Q: What surface of the target does the binder cover?

A: The target is a chitin-binding type-1 domain-containing protein from Pleosporineae. The binder, a nanobody, covers a patch of strands, loops and a short helix, where aromatic and aliphatic side chains lie among polar groups. All structures and outcomes here are computed, not measured.

Q: These are the sequences, each numbered sequentially rather than by an antibody scheme.

Target: MTCLGSTFGDCCSQYGYCGSSSGHCGTGCQSGFGNCDAPPAPGNICNVEGFANKAEYYASSYNLVDATDVSTCAALCLAEVACNSYLFNPGLQNCAYLMQSLSQGEFIAAAGTNQFFWDRACAEATTA

Starting nanobody: EVQLVESGGGLVQAGGSLRLSCVASGIDISMNNAAWYRQPPGNERDWVATIIRDTLYYADSVKGRFTVSRDNAKNTLYLQMNSLEPEDTATYYCWDMDRLIWGQGTLVTVSS

Modelled complex:
């Protein structure tokens, strides 16, 4: 059985259902039976608008702080050894930094949130 | 002080419908970015649906059965739940994405 080319989506969930959501393509996705999000490259998400769908992700936040640009958020994350991601909201001028990575949070790219997300590695790399 | 209060939960038979409400108090009425989550007994809080301005995202398990809507005049976010199944039994929570605030929850029990 394969989900490649199915009308429900190309990803095979851990329960064997085909779909295109993060519940199908992310954690638990069966790469032998379809495409999966590229979780082997954590830290590749830089400056992507969206949201995480795991409640635990947001619970892993250190703090929500005022910030006029994302470099504040990056610096806060780098100062915490356990921080693995951060977000910046340019409209509200605030940011959060979080213990979980975007992969752990089952991040979904989505227009209109006005929240932009980075994995920690984005702050550690000057050219990424 | 900002609070989100869910209501509308209760006992319903499988195949039935319920409409949940989430009323925001202590803030302006603009809940542009919000979500519904649910926590089945003894389990983690699972994502149900997200509304981003006018765009709706649903977990696969609820697509076609659940609908999110908003009434700005009443400062209220709704979750219409149709074709309920016993697996939908959970405490349902409203989430304000912009402020990172949870409501206190409303229990939905679906009996077979």
């Amino acid at each position: 059985m394969t989900c490649l080319g199915s009308t429900f989506g190309d990803c095979c969930s851990q329960y064997g259902y085909c779909g295109s959501s993060s519940g199908h393509c992310g954690t638990g996705c069966q790469s032998g039976f379809g495409n999966c999000d590229a979780p082997p490259a954590p830290g590749n998400i830089c400056n992507v608008e969206g949201f995480a769908n795991k409640a635990e992700y947001y619970a892993s936040s250190y703090n929500l702080v005022d910030a006029t640009d994302v470099s504040t958020c990056a610096a806060l994350c780098l100062a915490e050894v356990a921080c693995n991601s951060y977000l910046f909201n340019p409209g509200l001028q605030n940011c959060a930094y979080l213990m979980q990575s975007l992969s752990q949070g089952e991040f979904i790219a989505a227009a209109g949130t006005n929240q932009f997300f980075w994995d920690r590695a984005c702050a550690e790399a000057t050219t990424a | 002080e900002v609070q989100l209060v869910e209501s509308g939960g209760g006992l319903v038979q499988a195949g039935g419908s319920l409409r949940l409400s989430c009323v925001a108090s202590g803030i302006d009425i603009s809940m542009n970015n919000a979500a519904w989550y649910r926590q089945p007994p003894g389990n983690e809080r699972d994502w149900v649906a997200t509304i981003i301005r006018d765009t709706l995202y649903y977990a696969d398990s609820v697509k076609g059965r659940f609908t999110v809507s908003r009434d700005n005049a009443k400062n209220t976010l709704y979750l219409q739940m149709n074709s309920l199944e016993p697996e939908d039994t959970a405490t349902y929570y409203c989430w304000d994405m912009d402020r990172l605030i949870w409501g206190q929850g409303t229990l939905v029990t679906v009996s077979s």

Each mutation is made in the running best nanobody, initially this one. What does R53S do in CDR2?

A: Predicted affinity is about the same, so the starting design stays. Arg53 lies against target Gly112 and hydrogen-bonds to its backbone. Serine loses that bond and only grazes the glycine, while binder Met97 gains contact with target Thr113. The arginine's bond seems dispensable.

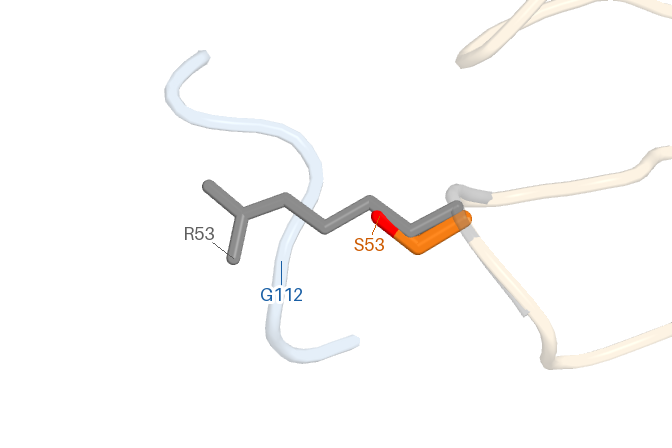
R53S beside target Gly112, with the old side chain gray, the new one orange and target residues blue. In every panel, a dashed line is a polar contact in that particular model; the description keeps to bonds found in a majority of the models.

Q: And D98V, in CDR3?

A: It is predicted to diminish binding and is dropped. Asp98 rests against target Leu92, which valine hardly reaches. A greasier side chain presumably offers little if its shape pulls it away from its neighbor.

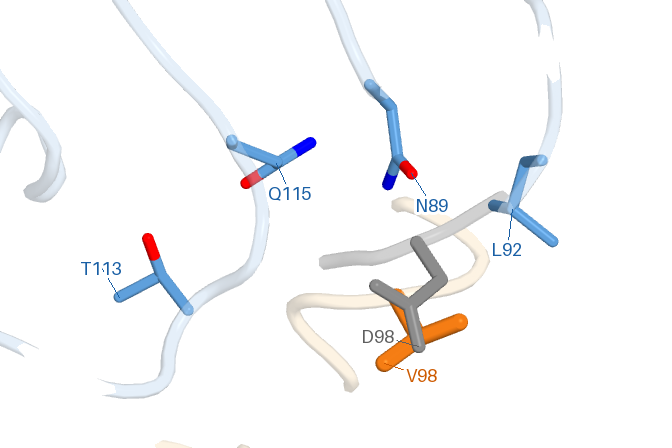
D98V with target Asn89, Leu92, Thr113 and Gln115.

Q: How does I52K fare in CDR2?

A: It ranks lower and is not kept. Ile52 covers target Gly112 and Thr113. Lysine hydrogen-bonds to the Thr113 backbone but leaves Gly112, as does binder Arg53. Framework contacts shift too, with binder Glu44 forming a salt bridge to target Lys54. The new polar bonds apparently fail to repay the lost cover of the loop.

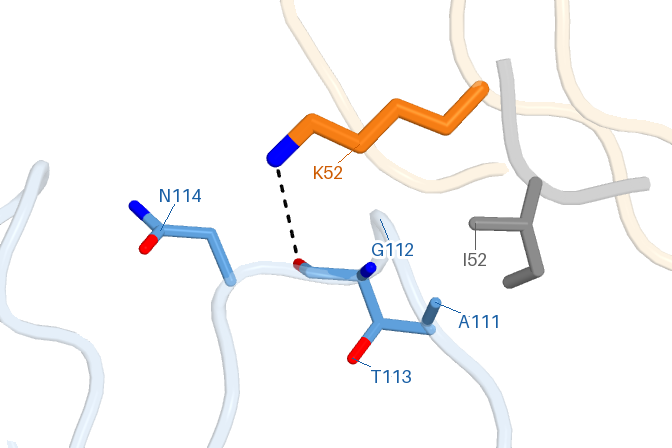
I52K beside the target loop from Ala111 to Asn114.

Q: What about R53K?

A: Computed binding holds steady, and arginine stays. Lysine keeps the positive charge and the contact with target Gly112 but loses the backbone hydrogen bond, again suggesting that this bond matters little.

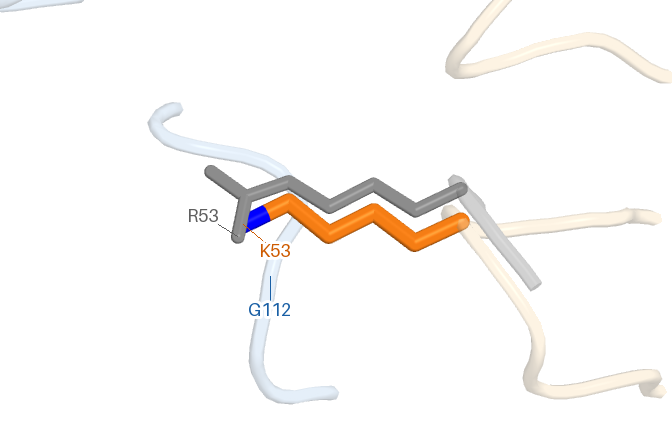
R53K next to target Gly112.

Q: What happens with T50G in CDR2?

A: The mutant ranks about level and is set aside. Thr50 touches target Phe51, whereas glycine makes no lasting contact. Binder Tyr37 moves its hydrogen bond from the backbone of target Asn53 to that of Ala52, and the Glu44 salt bridge to target Lys54 appears. Either the threonine contributes little or these shifts compensate.

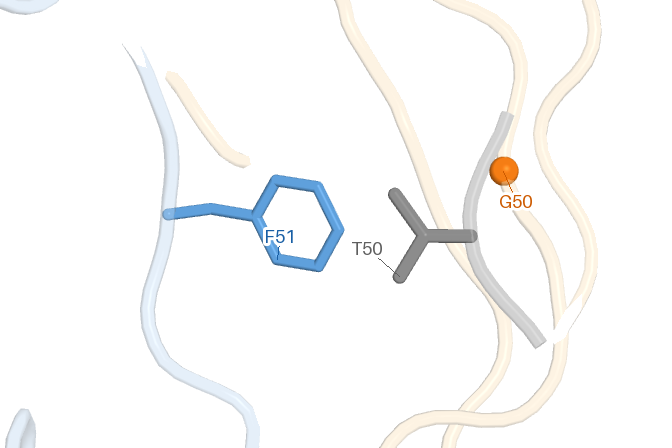
T50G with target Phe51.

Q: And I52Y?

A: Predicted affinity is essentially unchanged, so isoleucine remains. Tyrosine covers the same target residues, Gly112 and Thr113, with framework shifts much like those of T50G. The ring fits but finds no new partner.

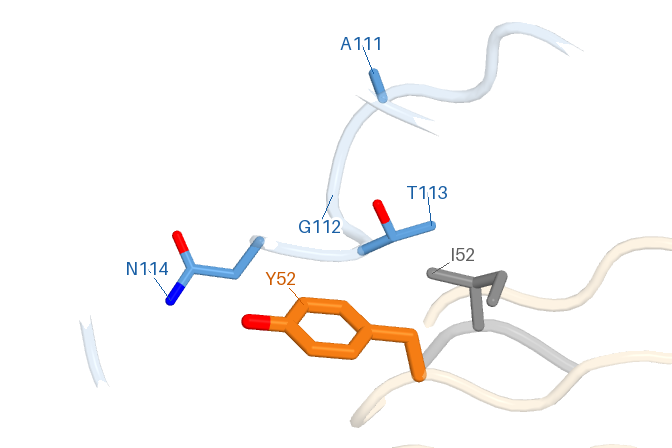
I52Y with target Ala111, Gly112, Thr113 and Asn114.

Q: What does I52V do?

A: It is predicted to boost binding and becomes the running best. Valine keeps target Gly112 and Thr113 and adds Phe51. Being one carbon smaller than isoleucine, it may settle more closely between loop and ring, a fit that neither lysine nor tyrosine achieves.

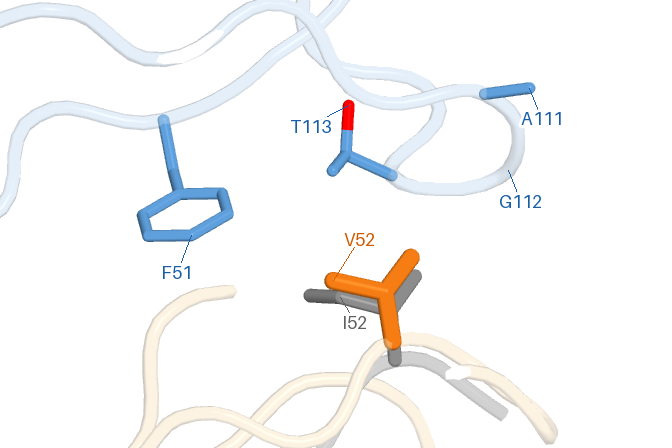
I52V among target Phe51, Ala111, Gly112 and Thr113.

Q: How about Y57F, also in CDR2?

A: It leaves computed binding much as it is and is not adopted. Both rings lie against target Phe51, Ile108 and Ala110. This nonpolar patch appears to have no need of the hydroxyl.

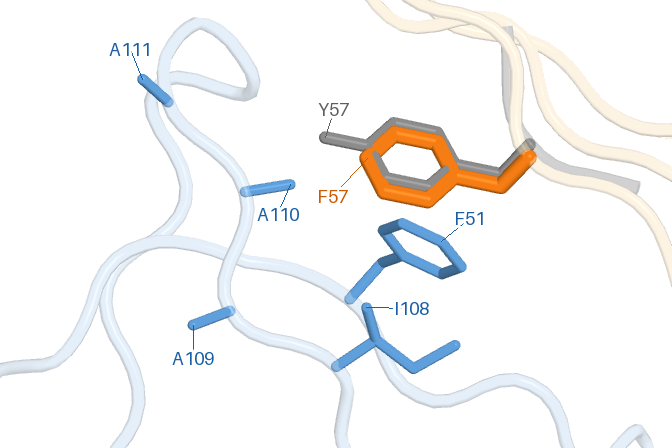
Y57F with target Phe51 and the stretch from Ile108 to Ala111.

Q: What comes of M97F in CDR3?

A: Computed binding goes down, and the mutant is discarded. Met97 touches target Phe51 and Thr113, and its backbone hydrogen-bonds to Gln115. Phenylalanine retains that bond and Phe51 but trades Thr113 for Tyr58. The broad, rigid ring may suit this space less well than a flexible chain.

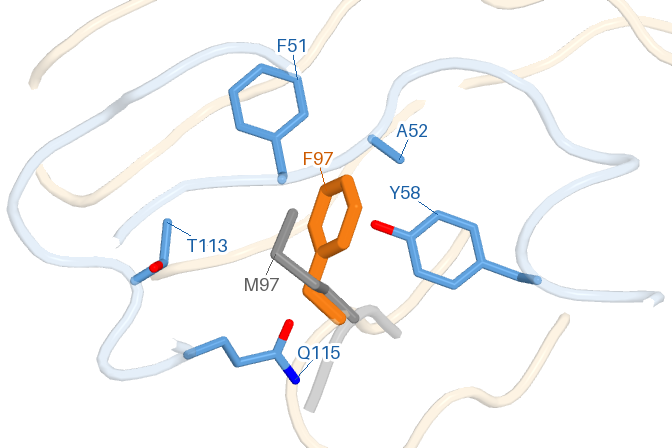
M97F with target Phe51, Tyr58, Thr113 and Gln115.

Q: And M97P?

A: Predicted affinity is higher, so Pro97 joins Val52 in the running best. Proline gives up methionine's contacts with target Phe51 and Thr113, keeping only the backbone bond to Gln115. The contacts do not explain the gain. Proline restricts backbone rotation, so it might hold CDR3 in a favorable shape.

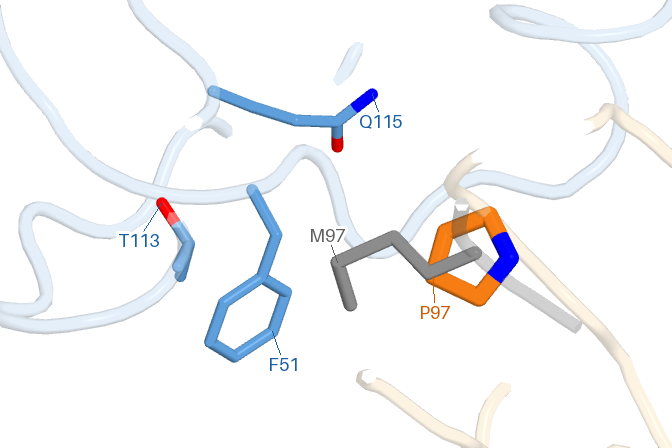
M97P near target Phe51, Thr113 and Gln115.

Q: What is the effect of D98Q?

A: The ranking hardly moves, and aspartate stays. In the running best, Asp98 touches target Leu92 and its backbone hydrogen-bonds to Asn94. Glutamine loses that bond but reaches Gln115 and bonds to the Thr113 backbone. Unlike valine, it stays against Leu92, which may matter more than charge.

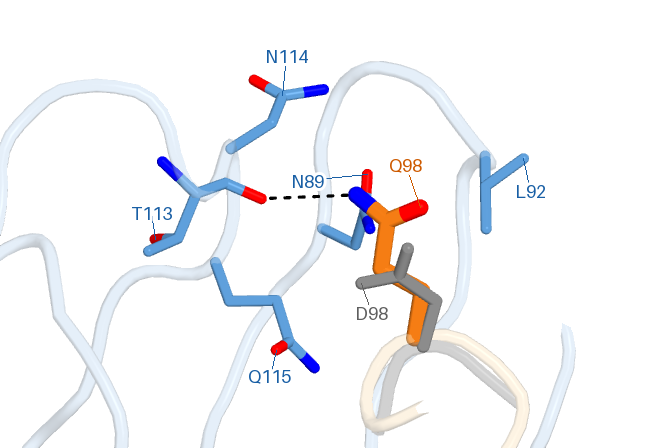
D98Q with target Asn89, Leu92, Thr113 and Gln115.

Q: What about L100I in CDR3?

A: It ranks far lower and is rejected. Leu100 reaches target Tyr58 and Leu64, while isoleucine reaches only Tyr58. The two are isomers, but isoleucine branches nearer the backbone, probably leaving part of this hydrophobic site unfilled.

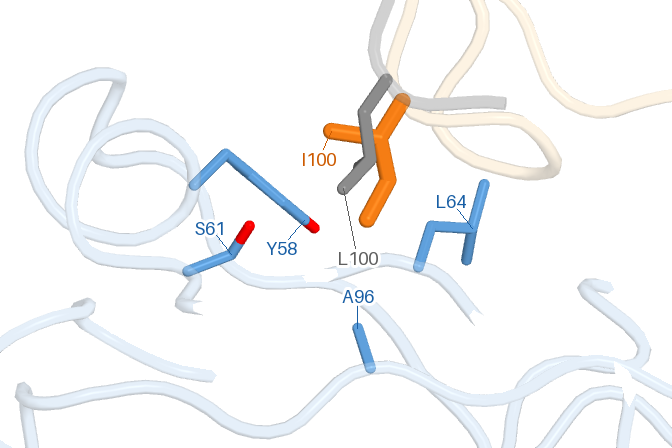
L100I facing target Tyr58, Ser61, Leu64 and Ala96.

Q: And its neighbor, with R99S?

A: Predicted affinity is lower, so arginine is retained. Arg99 lies against target Leu92; serine loses this and merely brushes Leu64. Arginine's long hydrocarbon stem likely provides cover that a short side chain cannot.

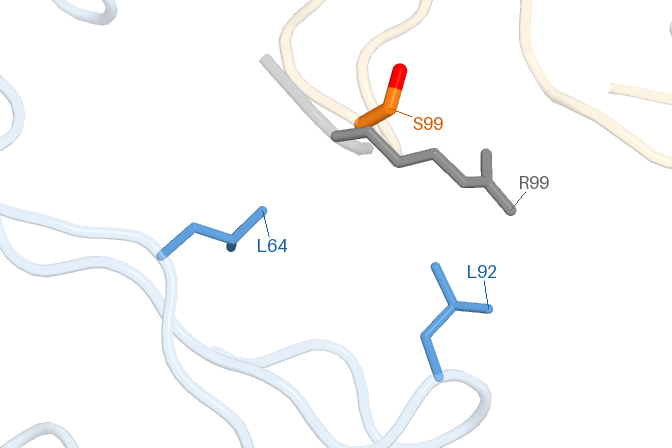
R99S with target Leu64 and Leu92.

Q: How does P97L compare?

A: It ranks about the same, and proline stays. Leucine keeps the backbone bond to target Gln115 and touches Phe51 and Thr113. However, binder Asn33 loses its contact and hydrogen bond with Thr113, and binder Asp98 leaves Leu92. Gains and losses may cancel, and proline's rigidity is evidently not the only way to this level.

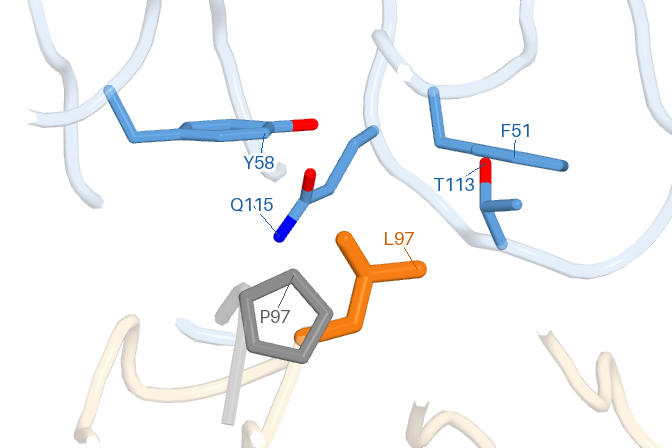
P97L with target Phe51, Tyr58, Thr113 and Gln115.

Q: What does L100F do?

A: Computed binding goes up, and Phe100 is carried forward with Val52 and Pro97. The ring keeps leucine's contacts with target Tyr58 and Leu64 and extends to Ser61, Leu87 and Ala96. Taken with the isoleucine result, this suggests a largely hydrophobic pocket that rewards being filled.

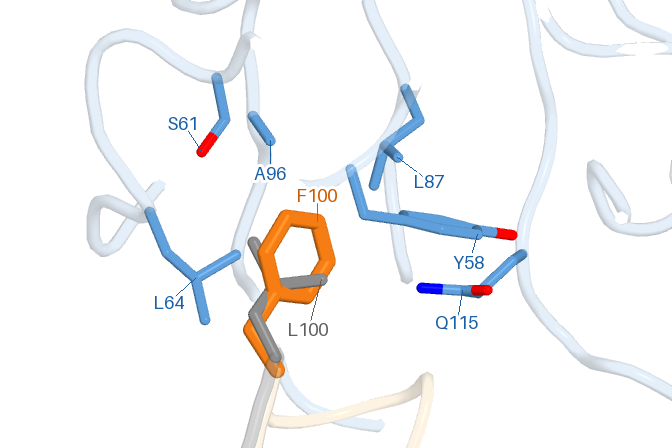
L100F among target Tyr58, Ser61, Leu64, Leu87 and Ala96.

Q: What about L56T in CDR2?

A: No real change in binding is predicted, and leucine remains. Neither residue makes a persistent contact with the target, which probably explains the indifference.

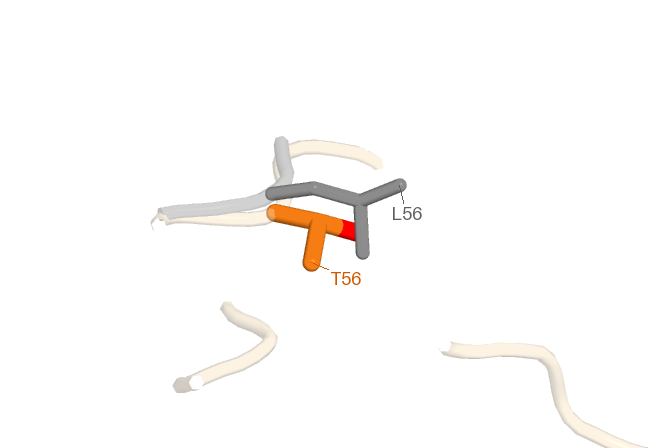
L56T, with no target residue near enough to be drawn.

Q: And R53K on the present running best?

A: Predicted affinity again stays level, and the mutation is left out. Here Arg53 touches target Gly112 without a hydrogen bond, and lysine does the same.

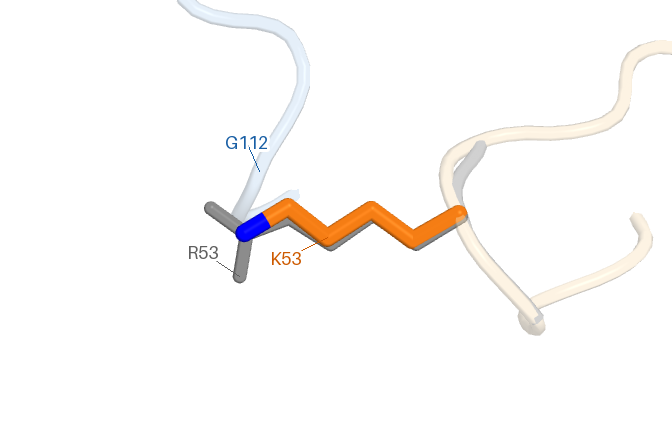
R53K in this background, beside target Gly112.

Q: How does T50S fare?

A: It ranks much the same, so threonine is kept. Lacking the methyl group, serine only skims target Phe51, and binder Val52 loses that ring too. Meanwhile binder Tyr37 switches its hydrogen bond from target Asn53 to Ala52, binder Arg45 forms a backbone bond with target Ala55, and binder Asp46 meets target Lys54. As with glycine, framework shifts may offset the loss.

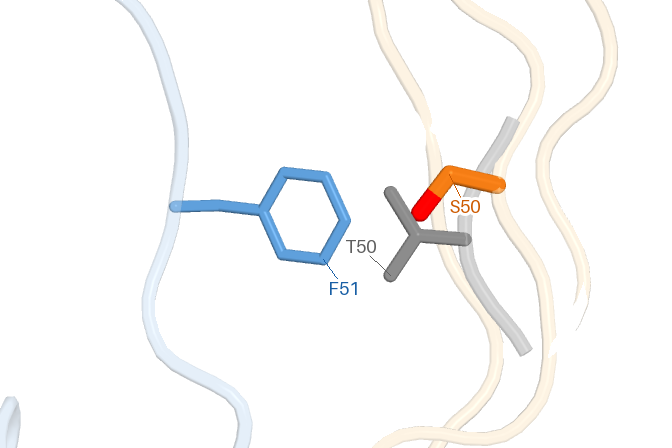
T50S beside target Phe51.

Q: Which design is best overall?

A: The one carrying I52V/M97P/L100F. It ranks far higher than the start and its interface is confidently predicted, though whether it really binds is unknown.

Its sequence: EVQLVESGGGLVQAGGSLRLSCVASGIDISMNNAAWYRQPPGNERDWVATIVRDTLYYADSVKGRFTVSRDNAKNTLYLQMNSLEPEDTATYYCWDPDRFIWGQGTLVTVSS

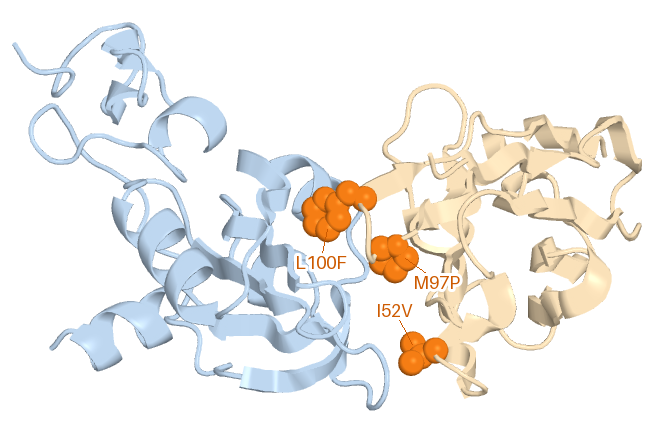
The final complex, with the target pale blue, the binder pale orange and the side chains changed by I52V/M97P/L100F as orange spheres.

Q: So what does this target want from a binder?

A: The predictions favor an aromatic ring at binder position 100, filling the pocket around target Tyr58, Leu64, Leu87 and Ala96. They favor compact valine at 52, between target Phe51 and the Gly112–Thr113 loop, and proline or leucine at 97, whose backbone bonds to target Gln115. Positions 98 and 99 do best with side chains that stay against target Leu92, such as aspartate or glutamine at 98 and arginine at 99.

Either tyrosine or phenylalanine serves at 57, and positions 50, 53 and 56 tolerate the substitutions tried. Binder Asn33, Tyr37, Arg45, Trp47, Trp95 and Trp102 also line the modelled interface, but their importance is untested.

The predictions disfavor lysine at 52, phenylalanine at 97, valine at 98, serine at 99 and, above all, isoleucine at 100. On this surface, a well-fitting shape appears to count for more than added hydrogen bonds.